# Reading the interface of an HrpV minibinder

HrpV is a protein from Pseudomonas, and the sequence used here may represent one domain of it. The site of interest combines a helical surface with neighbouring strands and loops.

Target sequence: MNEVIIRSTDQQDFMTHVGEGRASAWQWAPGIELVFREEGVGWGIALNIQRSAQRPNLFSDTLKRRFEDIESFDGYYICLDGQHTFVIWHALPDELRSSDTLEQILTQVLELAGLKH

The starting design is a helical minibinder of 83 residues: SSARVKRLLRKHFGDSPYMRELIDNVDSLTDDERQFVIENLELFLEAAEDIYEKAKRRGASEGTVRYLREIVEELKELLRALR

Predicted structure:
């Protein structure tokens, strides 16, 4: 059975859907979205940056931030997907979905990608 | 060599759904899948080498330099195993 992905309109709406355990997507900017959904054996959040929205040096700058501050970014994983989408992933089991923890994860994934609040 | 390769890949890519199946099946990757993993590793290595060289020039602590060197060497080891 395919999950329905709810379109969230802002951060608070997105956090509410995540707290309810509902798959949701929030378009943060053109070509940039945050997606909460079940993947494989668990739930997680992905920041997806489409190729057309990728600034020069996005990969190198993001990886440098991750390598320079391991403690802040432990648990955040970076890759390209098959469509050349830049992805930052963090697992989001139930215990990480509280309002304060989720807000910190959202802030950190955006900071890692060099995006402003 | 698959157990160490899997361990190093999991260290750098974790449980990301975009990489997990490829890592779990590293011994049976198609040519396209192998090239996909190699492309990701090459981006990681380029960034890690740049950071490592900058840390050495700036006189970062010996612990920091050793950590970055370890990252660089692990990525090189992975590329040698997959190329």
């Amino acid at each position: 059975m395919n999950e329905v992905i709810i379109r969230s309109t802002d951060q608070q709406d997105f956090m509410t859907h995540v707290g309810e355990g509902r798959a949701s997507a929030w378009q943060w900017a053109p070509g940039i979205e945050l997606v909460f959904r079940e993947e494989g054996v668990g739930w997680g959040i992905a920041l997806n940056i489409q190729r057309s929205a990728q600034r020069p040096n996005l990969f190198s700058d993001t990886l440098k931030r991750r390598f320079e501050d391991i403690e802040s970014f432990d648990g955040y994983y970076i890759c390209l997907d098959g469509q050349h989408t830049f992805v930052i992933w963090h697992a989001l089991p139930d215990e990480l979905r509280s309002s304060d923890t989720l807000e910190q994860i959202l802030t950190q994934v955006l900071e890692l990608a060099g995006l402003k609040h | 060599s698959s157990a160490r390769v899997k361990r190093l890949l999991r260290k750098h890519f974790g449980d990301s759904p975009y990489m997990r199946e490829l890592i779990d099946n590293v011994d049976s990757l198609t040519d396209d899948e192998r090239q996909f993993v190699i492309e990701n590793l090459e981006l990681f290595l380029e960034a890690a080498e740049d950071i490592y060289e900058k840390a050495k020039r700036r006189g970062a602590s010996e612990g920091t330099v050793r950590y970055l060197r370890e990252i660089v060497e692990e990525l090189k080891e992975l590329l040698r195993a997959l190329r």

Binder helix 3 runs across the site, from target L80, D81 and G82 to the helical residues F59, L63, K64 and F67. Binder helix 2 and the loop before it lie against the target's strands, around C79, V87 and W89.

All structures here are model-generated, and their binding effects are predicted rather than measured. Each round makes substitutions in the template, meaning the best design so far, and is judged against it.

## Helix 3 and the target's helical surface

Q: What happens when I51V shortens a side chain in binder helix 3?

A: Predicted affinity rises sharply. I51 rests against target K64 and F67, and V51 keeps both while also reaching E68. Binder A47 gains contact with target F67 too. Valine is branched and hydrophobic like isoleucine but one carbon smaller, which may let the helix settle closer. I51V enters the template.

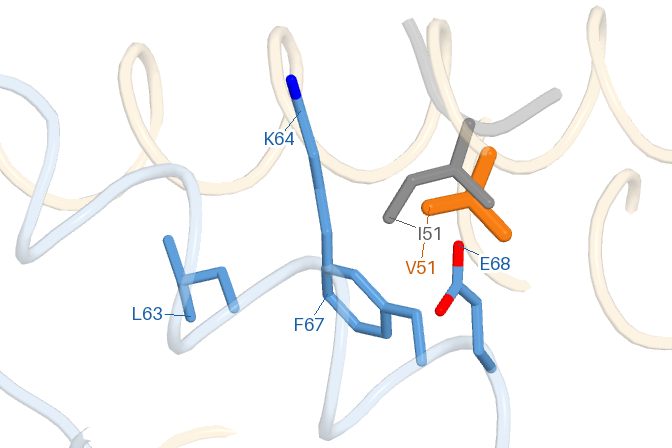
I51V is shown with the old side chain in gray, the new one in orange, and target L63, K64, F67 and E68 in blue. Here and below, any dashes link polar atoms that lie close in one sampled model; the discussion ignores those that don't recur across predictions.

Q: How does F13D in helix 1 fare together with F44I and A48S in helix 3?

A: The combination is predicted to be severely damaging. In the template, binder F13 meets target C79, binder F44 lies against F59, L63 and I78, and binder A48 touches F67. The variant cannot be placed reliably on the target, so its contacts are unknown. Losing aromatic rings and adding polar groups plausibly spoils hydrophobic packing, but no single substitution can be blamed.

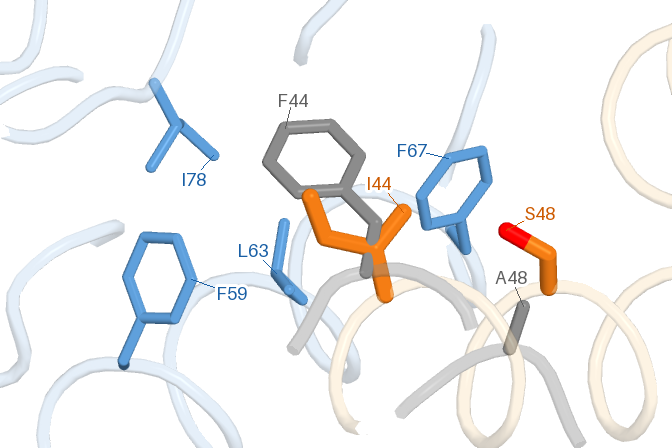
F44I and A48S are shown with target F59, L63, F67 and I78.

Q: What about F13Y in helix 1, S16V in the following loop and A47H in helix 3?

A: Predicted affinity falls steeply. Binder Y13 keeps target C79, and binder V16 adds target Y77 and C79 to the existing W89 contact. Binder H47 retains target L63 but trades F67 for S60, while binder D50 loses its salt bridge to target K64. Histidine may be too bulky here, although the other substitutions could share responsibility.

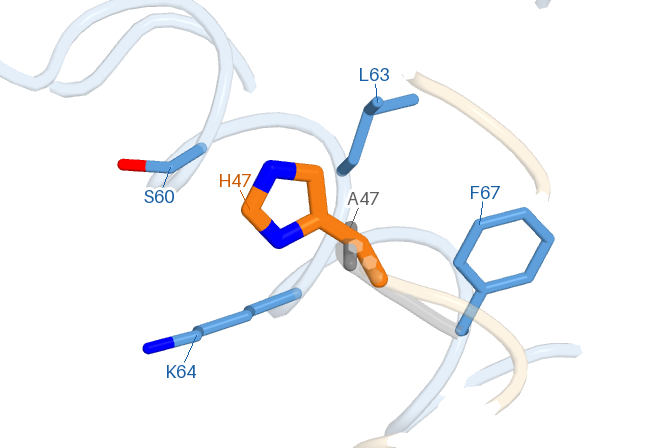
A47H is shown with target S60, L63, K64 and F67.

Q: Does L43V, in helix 3, help or hurt?

A: It is expected to enhance affinity. In the current template, L43 touches only target F59, whereas V43 meets F59, S60 and L63. Binder N40 also gains target F59. The shorter hydrophobic side chain seems to seat this stretch of helix more snugly. L43V is carried forward alongside I51V.

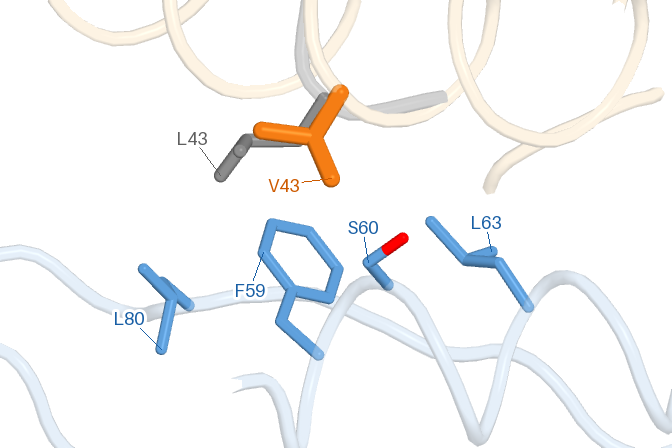
L43V is shown with target F59, S60, L63 and L80.

Q: One helical turn along, what does A47V do?

A: It is predicted to be tolerated, with no clear gain. V47 keeps alanine's contacts with target L63 and F67 and adds S60 and K64. However, binder D50 loses its salt bridge to target K64, and binder K54 now lies near that same positive charge. Extra packing and poorer electrostatics may cancel. The template keeps A47.

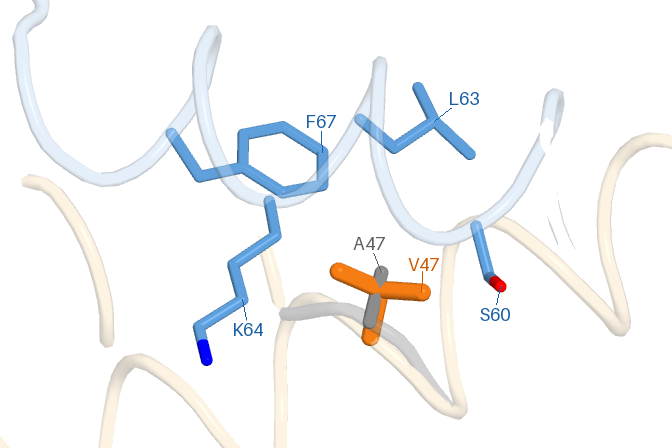
A47V is shown with target S60, L63, K64 and F67.

## The loop after helix 1 and the face of helix 3

Q: What follows from G14R, in the binder loop after helix 1?

A: Predicted affinity decreases greatly. G14 only grazes target Y77, while R14 forms a hydrogen bond to it, so the contacts alone do not explain the loss. Glycine can adopt backbone angles that are costly for other residues, and the loop may depend on that freedom.

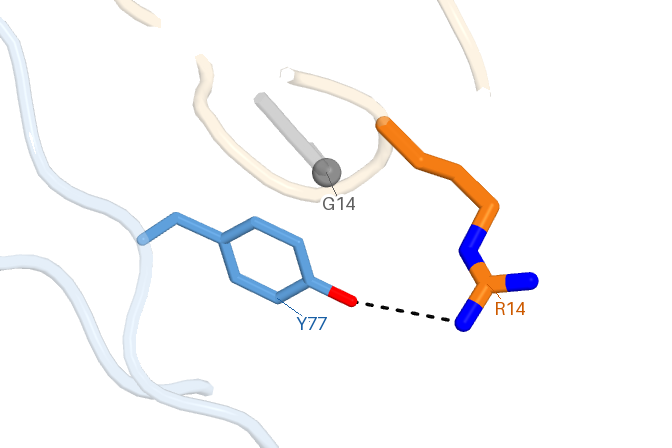
G14R is shown with target Y77.

Q: Back in helix 3, how does A48F compare with the template?

A: It is far inferior by the score. A48 sets its methyl group against target F67, and with phenylalanine there the modelling finds no dependable arrangement of the complex. Aromatic rings can pair well when they have room, but this position probably offers too little.

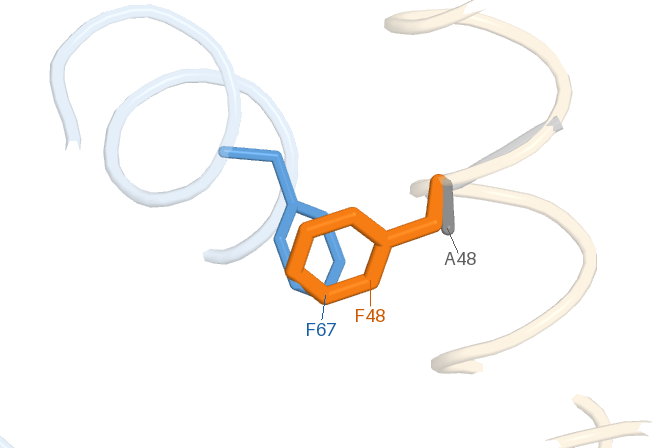
A48F is shown with target F67, with the variant laid onto the earlier design's pose.

Q: Suppose helix 3 takes F36D, A47K and D50T at once. What then?

A: Together they are expected to reduce affinity greatly. Binder F36 covers target L80, D81 and G82, whereas D36 only brushes G82. Binder K47 meets target S60, L63 and K64 but leaves F67, and T50 has no stable contact to replace the D50 salt bridge. Elsewhere, binder V43 loses target S60 and binder V51 loses K64, though binder R20 gains target G40.

Lost packing and like charges near target D81 and K64 are plausible causes, but this round cannot separate them.

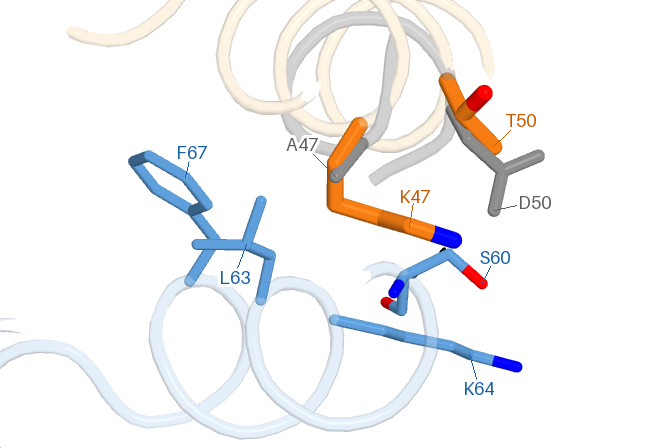
A47K and D50T are shown with target S60, L63, K64 and F67.

## Around the target's strands

Q: Does R20K, in binder helix 2, make a difference?

A: Predicted affinity holds about level. Both side chains lean on target V41. Each has a hydrocarbon stem and a positive tip, so either can presumably supply this contact. R20 stays.

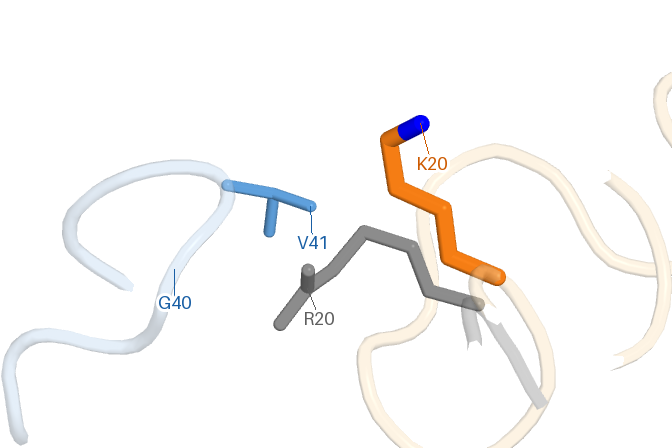
R20K is shown with target G40 and V41.

Q: What is the effect of H12F in helix 1?

A: The variant is about equal to the template by the score. Histidine and phenylalanine alike make only glancing contact with target Y77. A more hydrophobic ring probably has little to bury this far out, and H12 is retained.

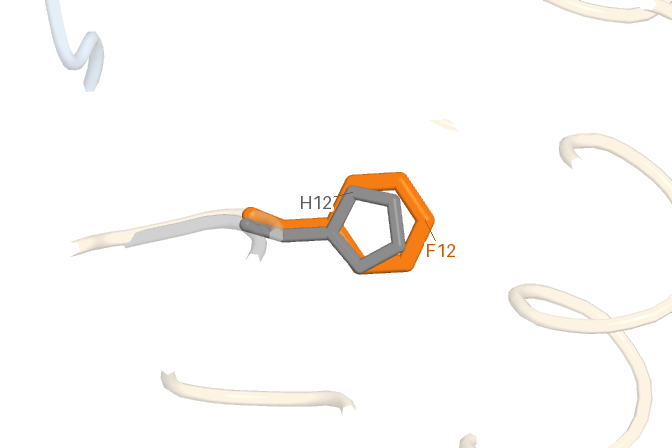
H12F is shown with no target residue close enough to be drawn.

Q: What if D15N removes a negative charge from the binder loop?

A: Little change in affinity is expected. D15 touches target V41, and the similarly shaped N15 touches both V41 and W89. Neither the charge nor the added contact appears to matter much, so the template keeps D15.

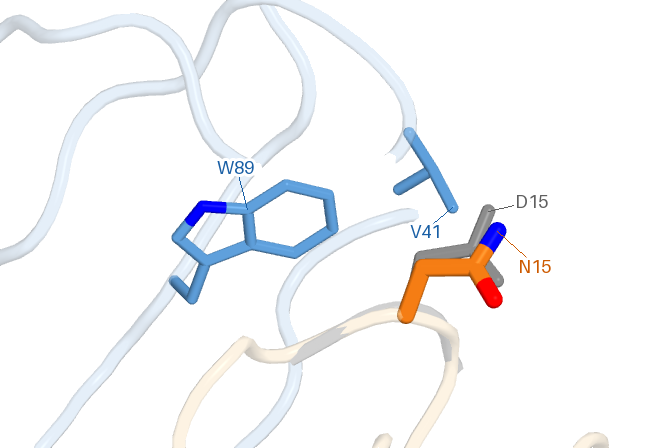
D15N is shown with target V41 and W89.

Q: How does helix 3 respond to N40L?

A: The substitution is predicted to be neutral. N40 touches target F59 and makes a hydrogen bond to the backbone of L80. Leucine cannot form that bond, but rests against both residues. Meanwhile, binder F36 loses target G82 and binder V43 loses L63. Hydrophobic contact may roughly repay these losses. N40 remains.

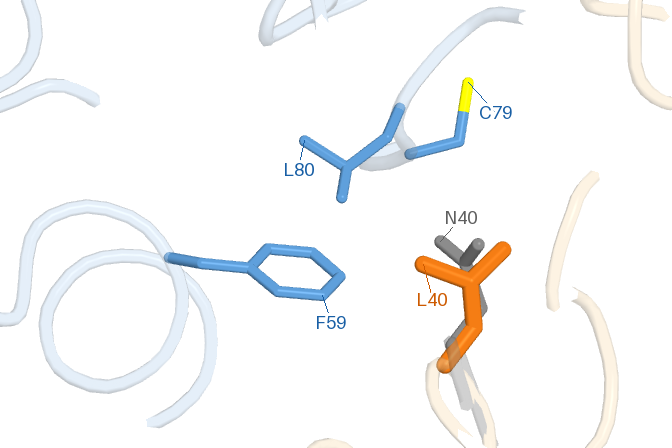
N40L is shown with target F59, C79 and L80.

Q: What comes of S16A in the binder loop?

A: Predicted affinity hardly moves. Serine and alanine both sit against the ring of target W89, which suggests that the serine hydroxyl adds little. The template is unchanged.

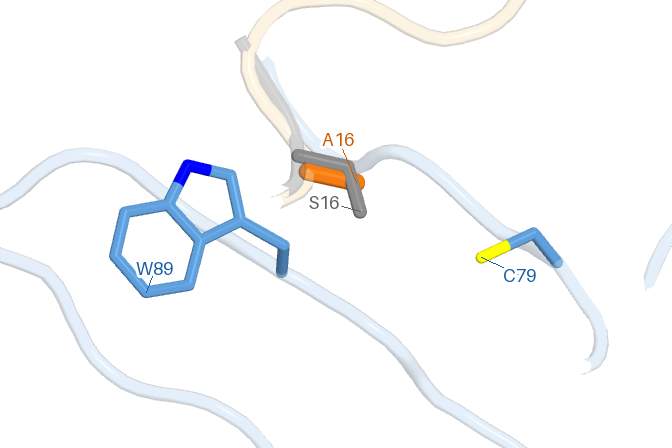
S16A is shown with target C79 and W89.

Q: And if S16A comes with Y18P in helix 2 and Y67Q in helix 4?

A: This set is predicted to be advantageous. Binder A16 still meets target W89. Binder P18 keeps tyrosine's contacts with target D81 and V87 and adds C79, while binder Q67 preserves the contact with target I70. Binder F44 also regains target I78, a contact lost with L43V.

Proline often suits the first turn of a helix and may steady this one against the strands. Since S16A alone is neutral, the gain probably involves Y18P, Y67Q or the combination. All three join the template.

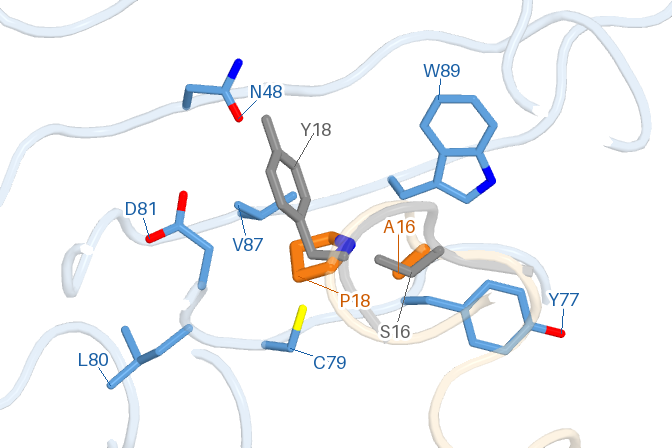
Y18P and S16A are shown with target N48, Y77, C79, L80, D81, V87 and W89.

## Across the strands and the helical surface

Q: Where do G14I in the loop, R20L in helix 2 and A47W in helix 3 lead?

A: Predicted affinity drops a long way. In the template, binder G14 skims target Y77, binder R20 meets V41, and binder A47 lies against L63 and F67. The variant yields no trustworthy placement from which to read new contacts. Tryptophan may crowd the helical surface and isoleucine may strain the loop, but neither effect is isolated.

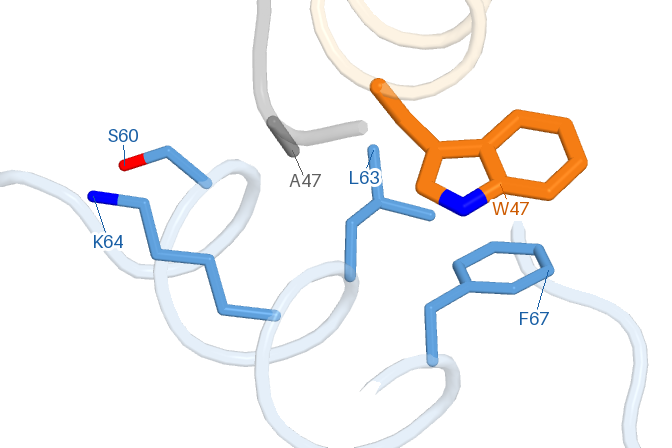
A47W is shown with target S60, L63, K64 and F67.

Q: What happens when F44H puts a polar ring into helix 3?

A: It is predicted to be tolerated, without improvement. F44 contacts target F59, L63 and I78. H44 keeps the first two and forms a hydrogen bond to the backbone of I78. Binder N40 gains target C79, while binder F36 loses G82. A flat ring with a polar partner may make up for reduced hydrophobicity. F44 is kept.

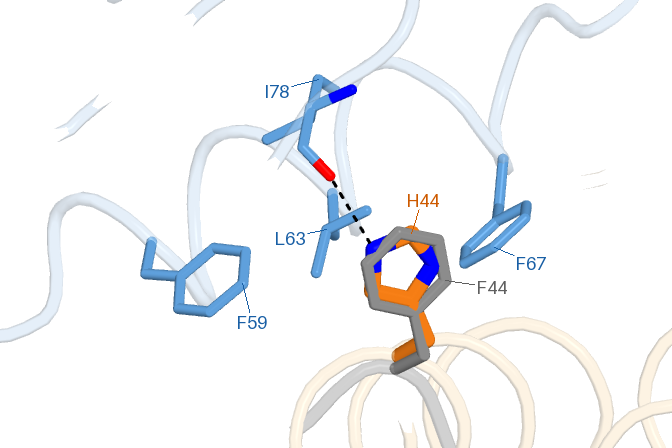
F44H is shown with target F59, L63, F67 and I78.

Q: Does D15L, in the binder loop, shift the balance?

A: Expected affinity stays about the same. Leucine touches target V41 just as aspartate does. Together with D15N, this suggests a position fairly indifferent to polarity. D15 stays in place.

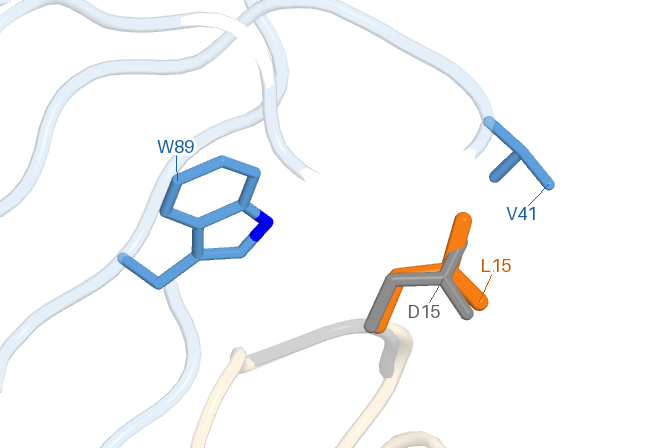
D15L is shown with target V41 and W89.

Q: Next door in the loop, how does G14V fare?

A: Predicted affinity decreases. V14 makes fuller contact with target Y77 than glycine does, but binder A16 loses target W89. As with arginine, a side chain here may distort the loop at a cost greater than the new contact repays. G14 is retained.

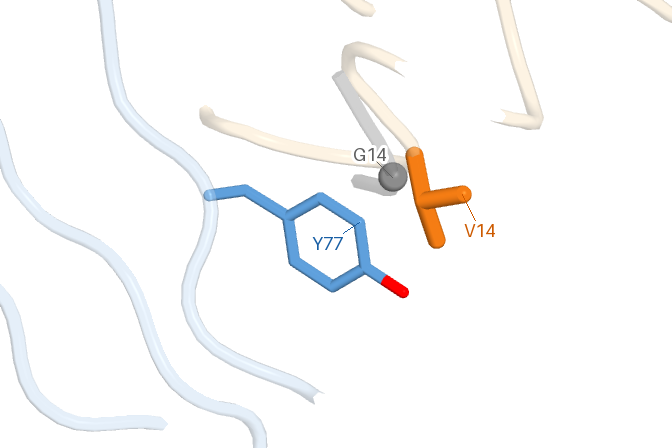
G14V is shown with target Y77.

## The interface as a whole

The best design of the series carries S16A, Y18P, L43V, I51V and Y67Q. It is far superior to the start by the score, and its interface is predicted with confidence.

Final sequence: SSARVKRLLRKHFGDAPPMRELIDNVDSLTDDERQFVIENLEVFLEAAEDVYEKAKRRGASEGTVRQLREIVEELKELLRALR

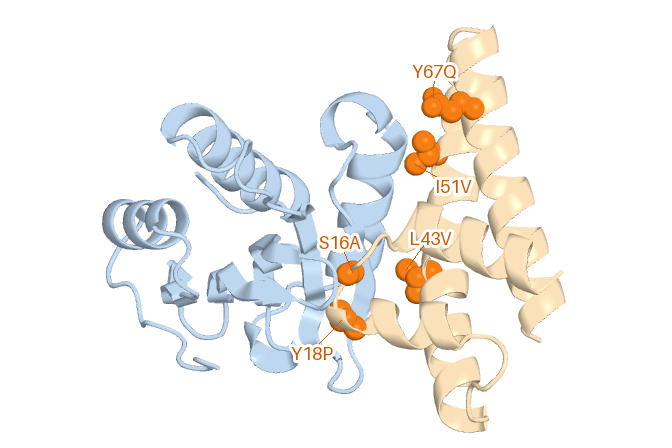
The final complex is shown with the target in pale blue, the binder in pale orange, and side chains that differ from the start as orange spheres.

Against the helical surface of HrpV, the predictions favor compact hydrophobic side chains. Valines at binder positions 43 and 51 each outperform a larger residue, and alanines at 47 and 48 fit against target F67. Position 47 accepts valine, but histidine, lysine and tryptophan appear only in combinations that fare badly. Phenylalanine at 48 is strongly disfavored on its own.

Toward the strands, the favored design uses rings. Binder F13 meets target C79, binder F36 covers L80 through G82, and binder F44 spans F59, L63 and I78, a role histidine can also fill. Position 40 can reach target L80 through either a hydrogen bond or hydrophobic contact. Binder A16, P17 and P18 line the strand surface, Q67 meets target I70, and D50 pairs with target K64, though the individual worth of these contacts is unsettled.

The predictions leave latitude at binder positions 12, 15, 16 and 20 for the single substitutions tried. They favor keeping glycine at 14, avoiding bulk opposite target L63 and F67, and judging any added contact by what it costs the rest of the interface.